# Fitting a nanobody to a RING-type domain

How does a binder grip a surface whose greasy side chains sit among exposed backbone groups and charged arginines? It has to cover the former without stranding the latter. That is the problem posed by this site on a RING-type domain-containing protein from Dreissena polymorpha.

Target: MEKKTHLLDILDANAPQQTIEDIMRENEEMKQRLMCTVCLDKFRCIVFLPCRHLLACEQCGLPVNTCMRCNTMVKEHMKVIRAVSN

Starting nanobody: QVQLQESGGGLVQAGGSLRLSCAASGTTFIIPLMGWYRQAPGKEREFVATIFSDGSTTYADSVKGRFTISRDNAKNTVYLQMNSLKPEDTAVYYCAVLILDGDEKRYWGQGTQVTVSS

The predicted pose of the binder on its target:
């Protein structure tokens, strides 16, 4: 009967469900932040120096001369390798 | 909240030209990254061209030399001049902008159809 699910509905709606939903949304946002902001197809791997922002893959990031996040002139392009999480 | 309106799509013969426009509203700041993406039926969306706030541009290899992206900061508008069109350029073209104020917020237009007949 719905009485048992009332407690589960409260837990799902207010605590476990919303918490799980928040975790899944944060995870998807993190995955999107792994993708190049320009092509949306390859992983980010170019850090702009000196500002240290990671926003683009190699192909898209090497031509960038001004960081699109902070407008700092890019003096160096540093390629980084992303570790695969377990 | 940023809103995007594309225009300029249509039907054109191979070898022809079209100019797409995308006006951004809902912000008074210069948008850091504006660009065009496209999706053909049954295919994944692909990058076409991007223009940065400093005016620099990046193009997909498949469109280099044929397409030119530009922007008008006074109108918050990005353009895509498409020349020497081929049937393989047929797709829905989407304008997109990226706002990097805190969260990375990307906004998409509704798309405009470009059809290139052989």
């Amino acid at each position: 009967m719905e009485k048992k699910t009332h407690l589960l509905d409260i837990l799902d709606a207010n605590a476990p469900q919303q918490t799980i939903e928040d975790i899944m949304r944060e995870n998807e946002e993190m995955k999107q932040r792994l993708m190049c902001t320009v092509c949306l197809d390859k992983f980010r791997c170019i850090v702009f120096l000196p500002c240290r922002h990671l926003l683009a893959c190699e192909q898209c990031g090497l031509p960038v001369n001004t960081c699109m996040r902070c407008n700092t002139m890019v003096k160096e392009h540093m390629k980084v390798i992303r570790a695969v999480s377990n | 909240q940023v809103q995007l309106q594309e225009s300029g799509g249509g039907l054109v013969q191979a070898g022809g030209s079209l100019r797409l426009s995308c006006a951004a509203s809902g912000t008074t700041f210069i948008i850091p990254l504006m660009g065009w993406y496209r999706q053909a039926p049954g295919k994944e969306r692909e990058f076409v061209a991007t223009i940065f706030s400093d005016g620099s541009t990046t193009y997909a290899d498949s469109v280099k030399g044929r397409f030119t992206i530009s922007r008008d900061n006074a109108k918050n508008t990005v353009y895509l001049q498409m020349n020497s069109l081929k049937p393989e350029d047929t797709a829905v073209y989407y304008c997109a902008v990226l706002i990097l104020d805190g969260d990375e917020k990307r906004y998409w237009g509704q798309g405009t159809q470009v059809t290139v007949s052989s």

All structures and binding outcomes here come from computation, and none has been measured. Numbering runs sequentially along each chain and follows no antibody scheme.

At the start, the nanobody's framework residues Tyr37, Phe47 and Trp108 meet the target stretch from Val38 to Leu40. From its three binding loops, Leu33 (CDR1), Phe52 (CDR2) and Leu100 (CDR3) converge on target Met68, while its Glu104 pairs with target Arg44 and Arg69.

Each step makes substitutions in the baseline, the best nanobody so far.

## Serine in place of Pro32 and Tyr59

Q: Pro32 in CDR1 only grazes target Met68, and Tyr59 in CDR2 has no stable contact. How do the serines fare?

A: The design ranks far higher and becomes the baseline. Ser32 hydrogen-bonds to the backbone of target Met68, Ser59 stays uninvolved, and Phe52 takes over from Thr50 against target Val38. The new bond, which proline cannot donate, is a plausible cause, though neither substitution is tested alone.

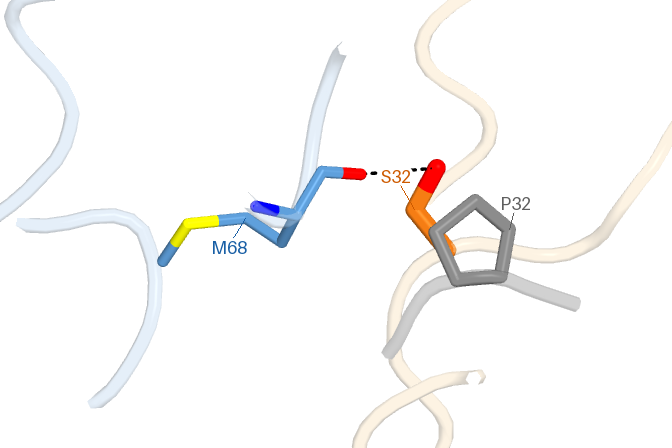
Serine (new side chain, orange) in place of Pro32 (old, gray), beside Met68 (target, blue). Throughout, dashed lines are the polar contacts of just the one model drawn; the text goes by what most predictions agree on, which may be fewer bonds.

## Arginine in place of Gly102, tyrosine in place of Arg106

Q: In CDR3, Gly102 brushes target Arg69, while Arg106 bonds to the target's Thr37 backbone and rests on its Leu40. What follows?

A: The pair is predicted to be strongly deleterious, and the baseline stays. No reliable binding mode emerges. Losing Arg106's bond or bringing positive charge near target Arg69 could be responsible.

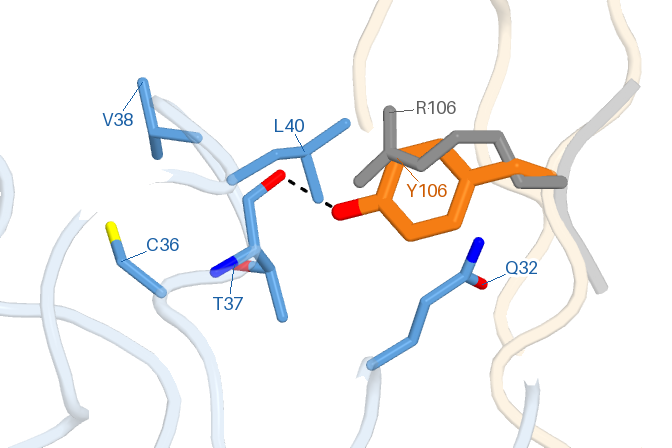
Tyrosine in place of Arg106, near target Thr37 and Leu40.

## Glutamate in place of Leu33, arginine in place of Glu104

Q: Leu33 lies against target Thr37, Val38 and Met68, and Glu104 forms a salt bridge with target Arg44. Do the new charges suit?

A: The variant ranks far lower and is dropped. Its placement is uncertain, but burying a carboxylate and facing arginine with arginine could both be costly.

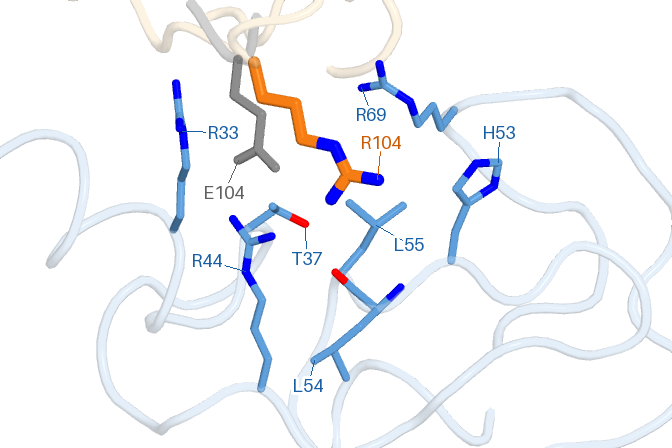
Arginine in place of Glu104, overlaid on the baseline pose near target Arg44 and Arg69.

## Arginine in place of Leu98, tyrosine in place of Leu100, leucine in place of Gly102

Q: Leu98 touches target Thr37, and Leu100 covers target Met68 and Arg69, which Gly102 grazes. How does this remodelled CDR3 rank?

A: Far lower, with no trustworthy pose, so it is discarded. Arg98 may be unwelcome near the target's arginines, but the effects are not separated.

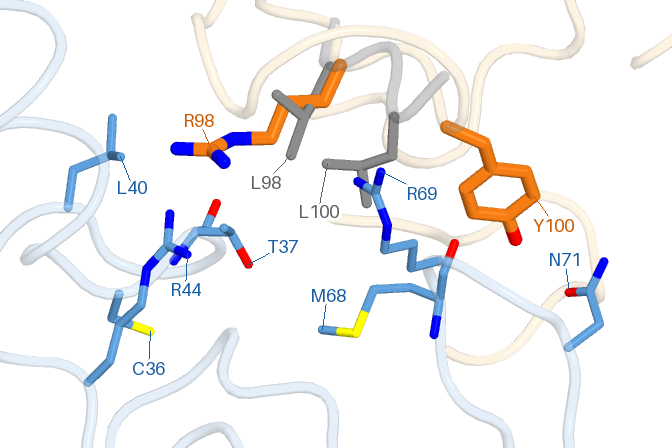
Tyrosine and arginine in place of Leu100 and Leu98, overlaid near target Thr37, Met68 and Arg69.

## Methionine in place of Ser32, leucine in place of Thr50, aspartate in place of Glu104

Q: Ser32 bonds to target Met68, Thr50 in CDR2 skims target Val38, and Glu104 pairs with target Arg44. What is predicted?

A: A strongly deleterious effect, leaving the baseline unchanged. The complex is poorly defined. Methionine lacks serine's hydroxyl, and the shorter aspartate may not reach its partner.

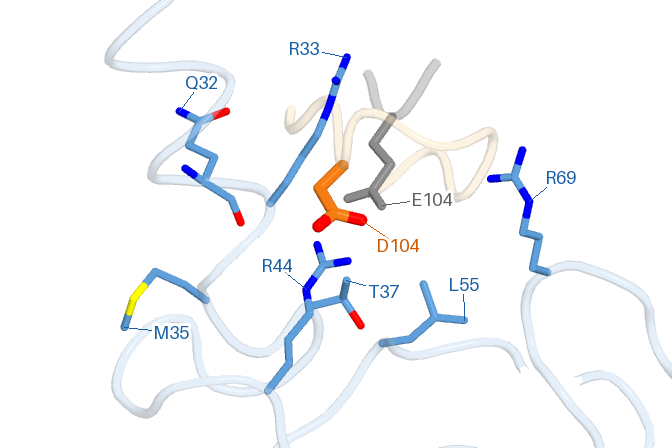
Aspartate in place of Glu104, overlaid near target Arg44 and Arg69.

## Tryptophan in place of Phe52, serine in place of Glu104

Q: Phe52 sits against target Val38, Val64 and Met68, and Glu104 holds target Arg44. What comes of a larger ring and one less charge?

A: The design ranks far lower and is set aside, without a dependable pose. Tryptophan may crowd the patch, perhaps compounding the loss of the salt bridge.

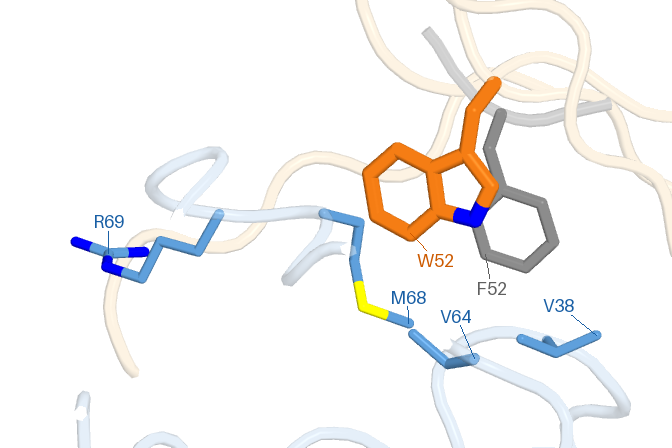
Tryptophan in place of Phe52, overlaid near target Val38, Val64 and Met68.

## Phenylalanine in place of Thr50, glutamine in place of Gly102 and Glu104

Q: Thr50 and Gly102 lightly touch target Val38 and Arg69 respectively, and Glu104 bridges to target Arg44. Higher or lower?

A: Lower, so the baseline stands. The nanobody docks differently, with Phe50 on target Phe43, Gln104 grazing target Arg33 and Gln102 free. The original arrangement may lack room for a ring at position 50.

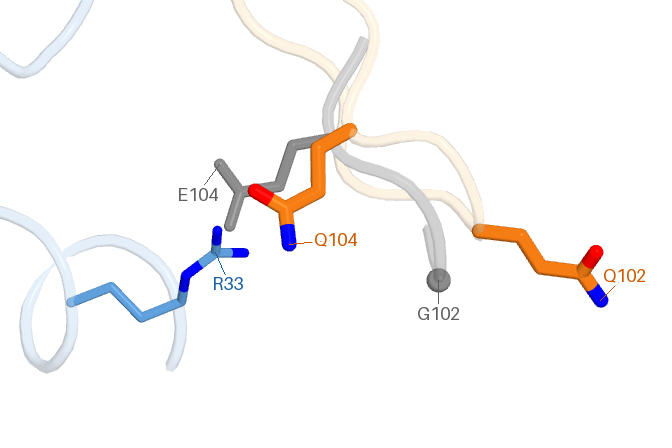
Glutamine in place of Glu104 and Gly102 near target Arg33, with the old binder overlaid on the new pose.

## Glutamate in place of Leu33, serine in place of Leu100, proline in place of Asp101

Q: Both leucines contact target Met68, while Asp101 in CDR3 has no regular target partner. What happens?

A: The step is predicted to be strongly deleterious and is not kept. No clear pose forms, probably because polar side chains replace the hydrophobic cover over Met68. Proline may also distort the loop.

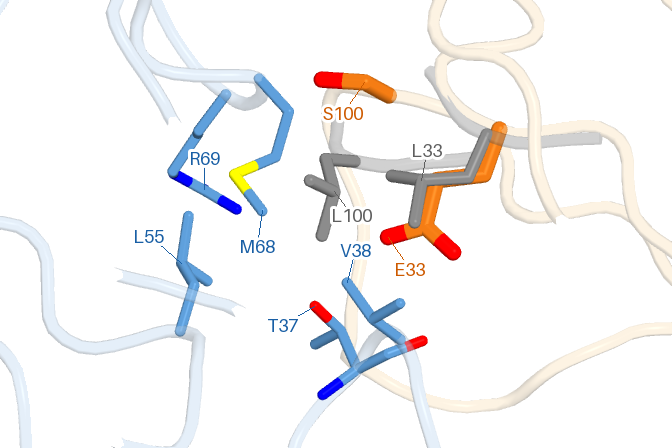
Serine and glutamate in place of Leu100 and Leu33, overlaid near target Val38 and Met68.

## Proline in place of Leu33, glycine in place of Arg106

Q: Leu33 covers target Thr37, Val38 and Met68, and Arg106 engages target Thr37 and Leu40. How do smaller residues compare?

A: They rank far lower and are dropped. The nanobody cannot be placed reliably, plausibly because neither replacement can reach the old partners.

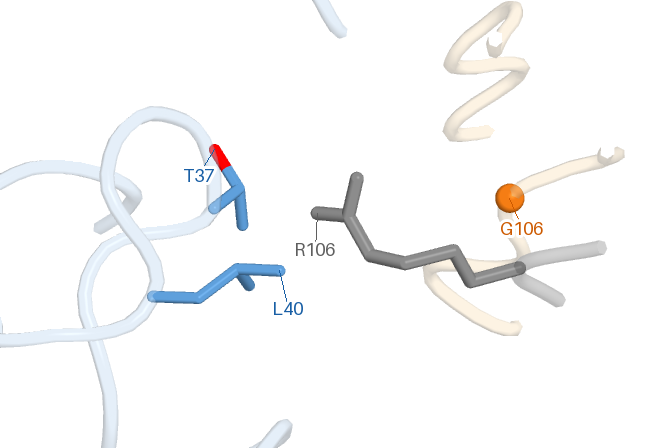
Glycine in place of Arg106, beside target Thr37 and Leu40.

## Glycine in place of Ser32, isoleucine in place of Leu33, leucine in place of Gly102

Q: Ser32 bonds to target Met68, Leu33 spans target Thr37, Val38 and Met68, and Gly102 skims target Arg69. What is the effect?

A: It is predicted to be deleterious, and the baseline remains. Gly32 and Leu102 make no lasting contact, and Ile33 keeps only Met68. Thr50 and Leu100 pick up target Val38 and Thr37 respectively, apparently too little to offset the looser CDR1.

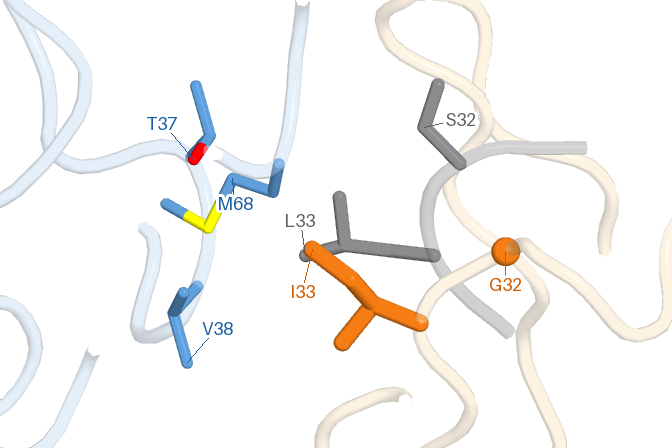
Isoleucine and glycine in place of Leu33 and Ser32, beside target Thr37, Val38 and Met68.

## Proline in place of Ser32, tyrosine in place of Leu33 and Glu104

Q: Ser32 and Leu33 both engage target Met68, and Glu104 pairs with target Arg44. Where does this combination land?

A: It is predicted to be about neutral and is not adopted. In a different pose, Pro32 meets target Glu26 and Met30. Tyr33 touches target Met30 and Met35 and bonds to the Leu40 backbone, while Tyr104 bonds to target Glu26 and rests on Met30 and Leu34. These contacts seem to compensate, but say little about the original site.

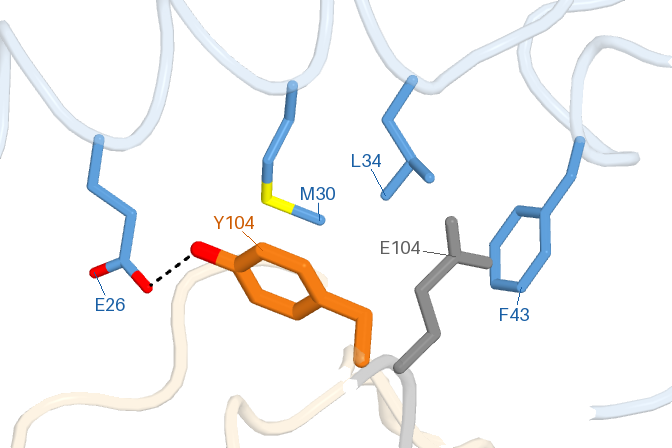
Tyrosine in place of Glu104 near target Glu26, Met30 and Leu34, with the old binder overlaid on the new pose.

## Tyrosine in place of Glu104, lysine in place of Arg106

Q: Glu104 holds target Arg44, and Arg106 holds target Thr37 and Leu40. How does this pair rank?

A: Far lower, without a credible pose, and it is discarded. Tyrosine gives up the salt bridge, and lysine, though still positive, may not reproduce arginine's hydrogen bonding.

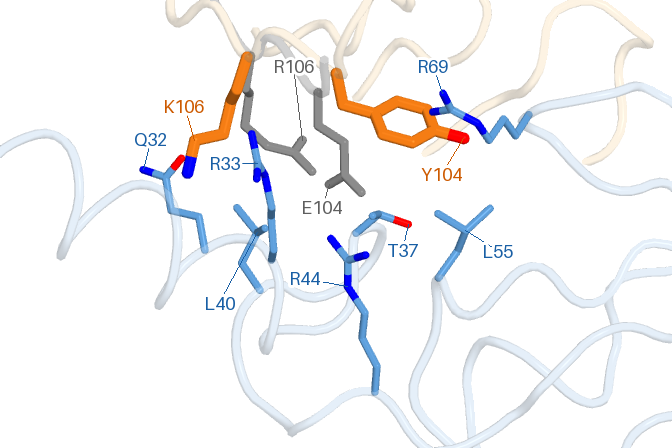
Tyrosine and lysine in place of Glu104 and Arg106, overlaid near target Thr37, Leu40 and Arg44.

## Isoleucine in place of Ser32, phenylalanine in place of Leu33

Q: Ser32 bonds to the target's Met68 backbone, and Leu33 contacts target Thr37, Val38 and Met68. Does a greasier CDR1 help?

A: It is predicted to be strongly deleterious, so the baseline holds. The pose is unresolved. Isoleucine removes the hydroxyl and adds bulk beside the new ring, so phenylalanine itself need not be at fault.

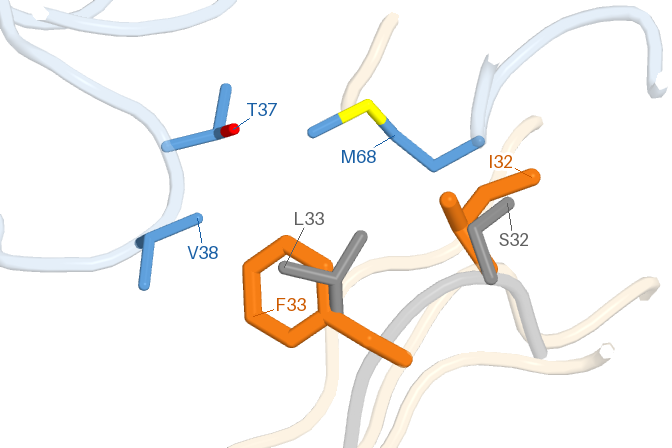
Phenylalanine and isoleucine in place of Leu33 and Ser32, overlaid near target Thr37, Val38 and Met68.

## Asparagine in place of Thr58, tyrosine in place of Glu104

Q: Thr58 in CDR2 just reaches target Val38, and Glu104 bridges to target Arg44. What results?

A: The variant ranks far lower and is dropped, with no convincing placement. Possibly the salt bridge goes and the polar asparagine offers nothing in return.

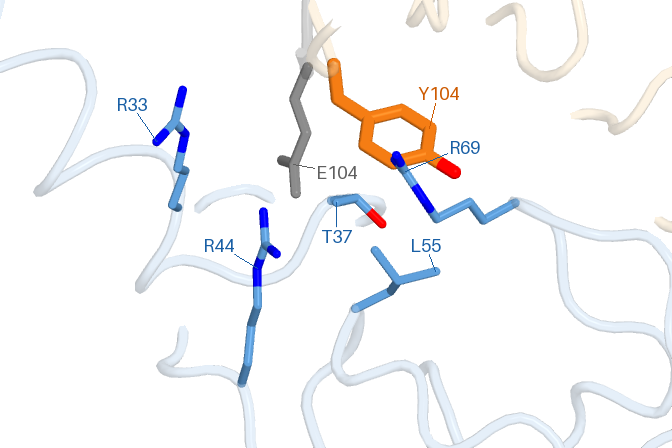
Tyrosine in place of Glu104, overlaid near target Arg44 and Arg69.

## Isoleucine in place of Thr50, aspartate in place of Phe52

Q: Thr50 grazes target Val38, and Phe52 covers target Val38, Val64 and Met68. How does this CDR2 fare?

A: It ranks far lower and is not kept. There is no reliable structure to inspect, but a small acid would probably be a poor match for those hydrophobic side chains.

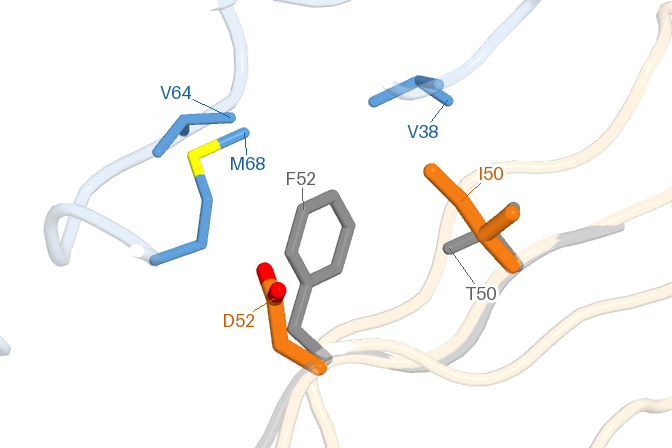
Aspartate and isoleucine in place of Phe52 and Thr50, overlaid near target Val38, Val64 and Met68.

## Asparagine in place of Asp54, valine in place of Thr58, proline in place of Glu104

Q: In CDR2, Asp54 brushes target Thr66 and Thr58 brushes target Val38. Glu104 pairs with target Arg44. What is the balance?

A: About neutral, and the baseline stays. The pose shifts, putting Val58 on target Cys60 and Pro63, Pro104 on target Arg69, and Asn54 faintly against target Pro63 and Asn65. Ser56 gains a bond to the target's Pro63 backbone, while Leu98 and Arg106 lose packing. Gains seem to cancel losses, so the salt bridge appears replaceable.

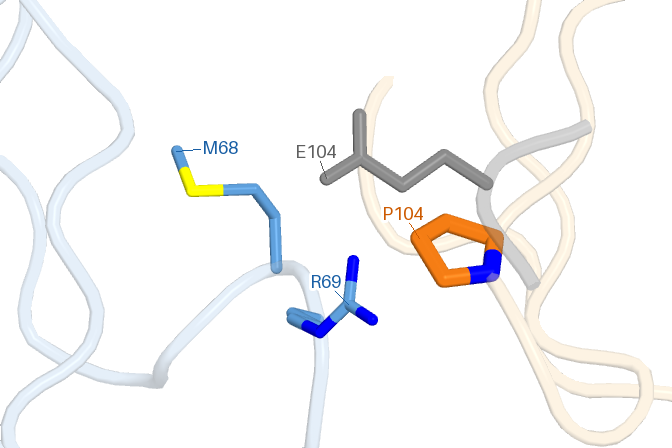
Proline in place of Glu104 near target Met68 and Arg69, with the old binder overlaid on the new pose.

## Valine in place of Leu33, aspartate in place of Leu100, proline in place of Asp103

Q: The leucines flank target Met68, and Asp103 in CDR3 forms a salt bridge with target Arg33. What is expected?

A: The set is predicted to be strongly deleterious and is discarded. No firm pose appears. Thinner cover over Met68 and the missing charge pair are both candidate causes.

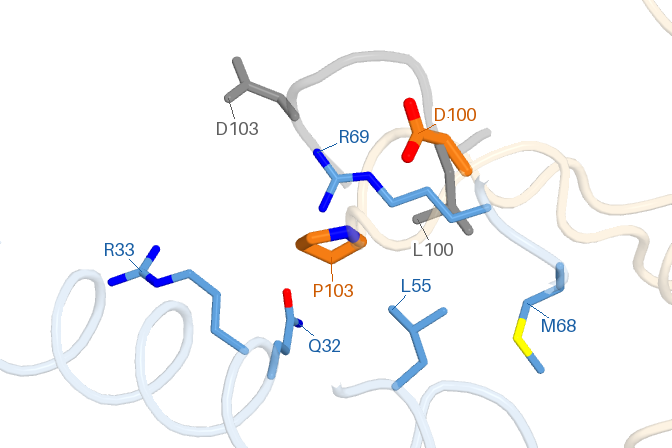
Aspartate and proline in place of Leu100 and Asp103, near target Arg33, Met68 and Arg69.

## Valine in place of Thr58, tyrosine in place of Leu100

Q: Thr58 hardly reaches target Val38, and Leu100 lies on target Met68 and Arg69. How do the substitutions rank?

A: Higher, and both enter the baseline. Val58 nestles against target Val38, Cys60 and Pro63, and Tyr100 keeps leucine's partners. Ser32 and Thr50 add packing on target Met68 and Val38 respectively. Trading a hydroxyl for a methyl at position 58 may suit these nonpolar neighbours, and the ring may offer broader cover, but neither effect is isolated.

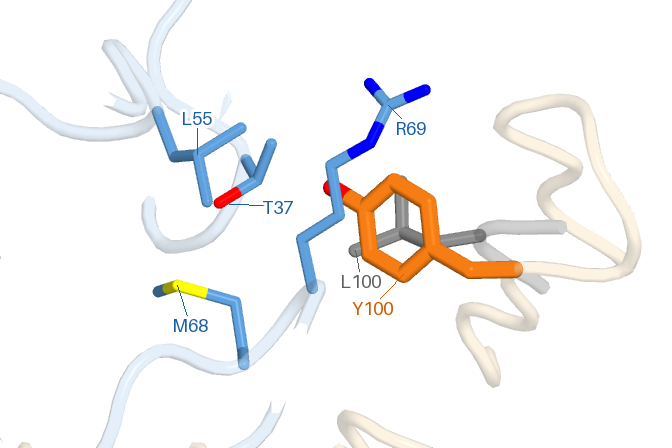
Tyrosine in place of Leu100, beside target Met68 and Arg69.

## Phenylalanine in place of Leu33, tyrosine in place of Phe52, alanine in place of Val58

Q: Leu33 and Phe52 share target Val38 and Met68, and Val58 touches target Val38, Cys60 and Pro63. What does redistributing their bulk do?

A: It is predicted to be beneficial, and all three substitutions are kept. Phe33 and Tyr52 retain their predecessors' contacts, and Tyr52 adds a hydrogen bond to the target's Cys60 backbone. Ala58 makes only glancing contact.

Elsewhere, Phe47 reaches target Cys60, Ser56 bonds to the target's Pro63 backbone, and Asp54 trades a bond with target Thr66 for one to the Asn65 backbone. Tyr37 lets go of target Leu40, and Leu98 of target Thr37. The smaller alanine may make room for tyrosine's hydroxyl, though only the combination is tested.

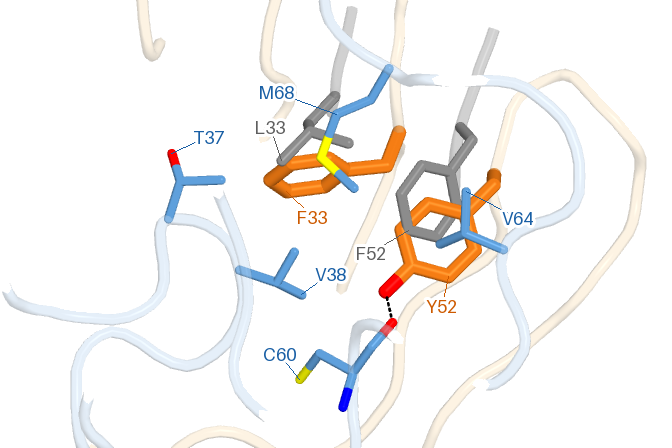
Tyrosine and phenylalanine in place of Phe52 and Leu33, beside target Val38, Cys60, Val64 and Met68.

## The resulting design

The best design overall ranks far higher than the start and has a confidently predicted interface. It carries Ser32, Phe33, Tyr52, Ala58, Ser59 and Tyr100.

Final nanobody: QVQLQESGGGLVQAGGSLRLSCAASGTTFIISFMGWYRQAPGKEREFVATIYSDGSTASADSVKGRFTISRDNAKNTVYLQMNSLKPEDTAVYYCAVLIYDGDEKRYWGQGTQVTVSS

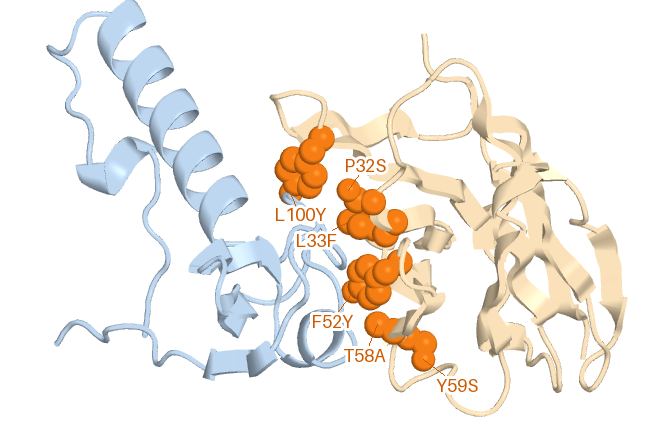
The final complex, with the target pale blue, the binder pale orange and side chains that differ from the start as orange spheres.

## What this target wants

The predictions favor hydrophobic cover over target Val38 and Met68, supplied by binder Phe33, Tyr52 and Tyr100. Framework Tyr37, Phe47 and Trp108 cover the target stretch from Val38 to Leu40.

Around that core, they favor hydrogen bonds to exposed target backbone: binder Ser32 to Met68, Tyr37 to Val38, Tyr52 to Cys60, Asp54 to Asn65 and Thr66, Ser56 to Pro63, and Arg106 to Thr37. Binder position 58 accepts a small nonpolar side chain. Glutamate is the safest choice at 104, although it ends up bonded to target Thr37 instead of Arg44, and two rearranged complexes break even without it.

The predictions disfavor acids at binder positions 33, 52 and 100, tryptophan at 52, larger side chains at 50, and the removal of Ser32 or Arg106. These warnings are inferred from combined substitutions, and context matters: Phe33 and Tyr100 each appear in a far lower-ranking design as well as in the best one.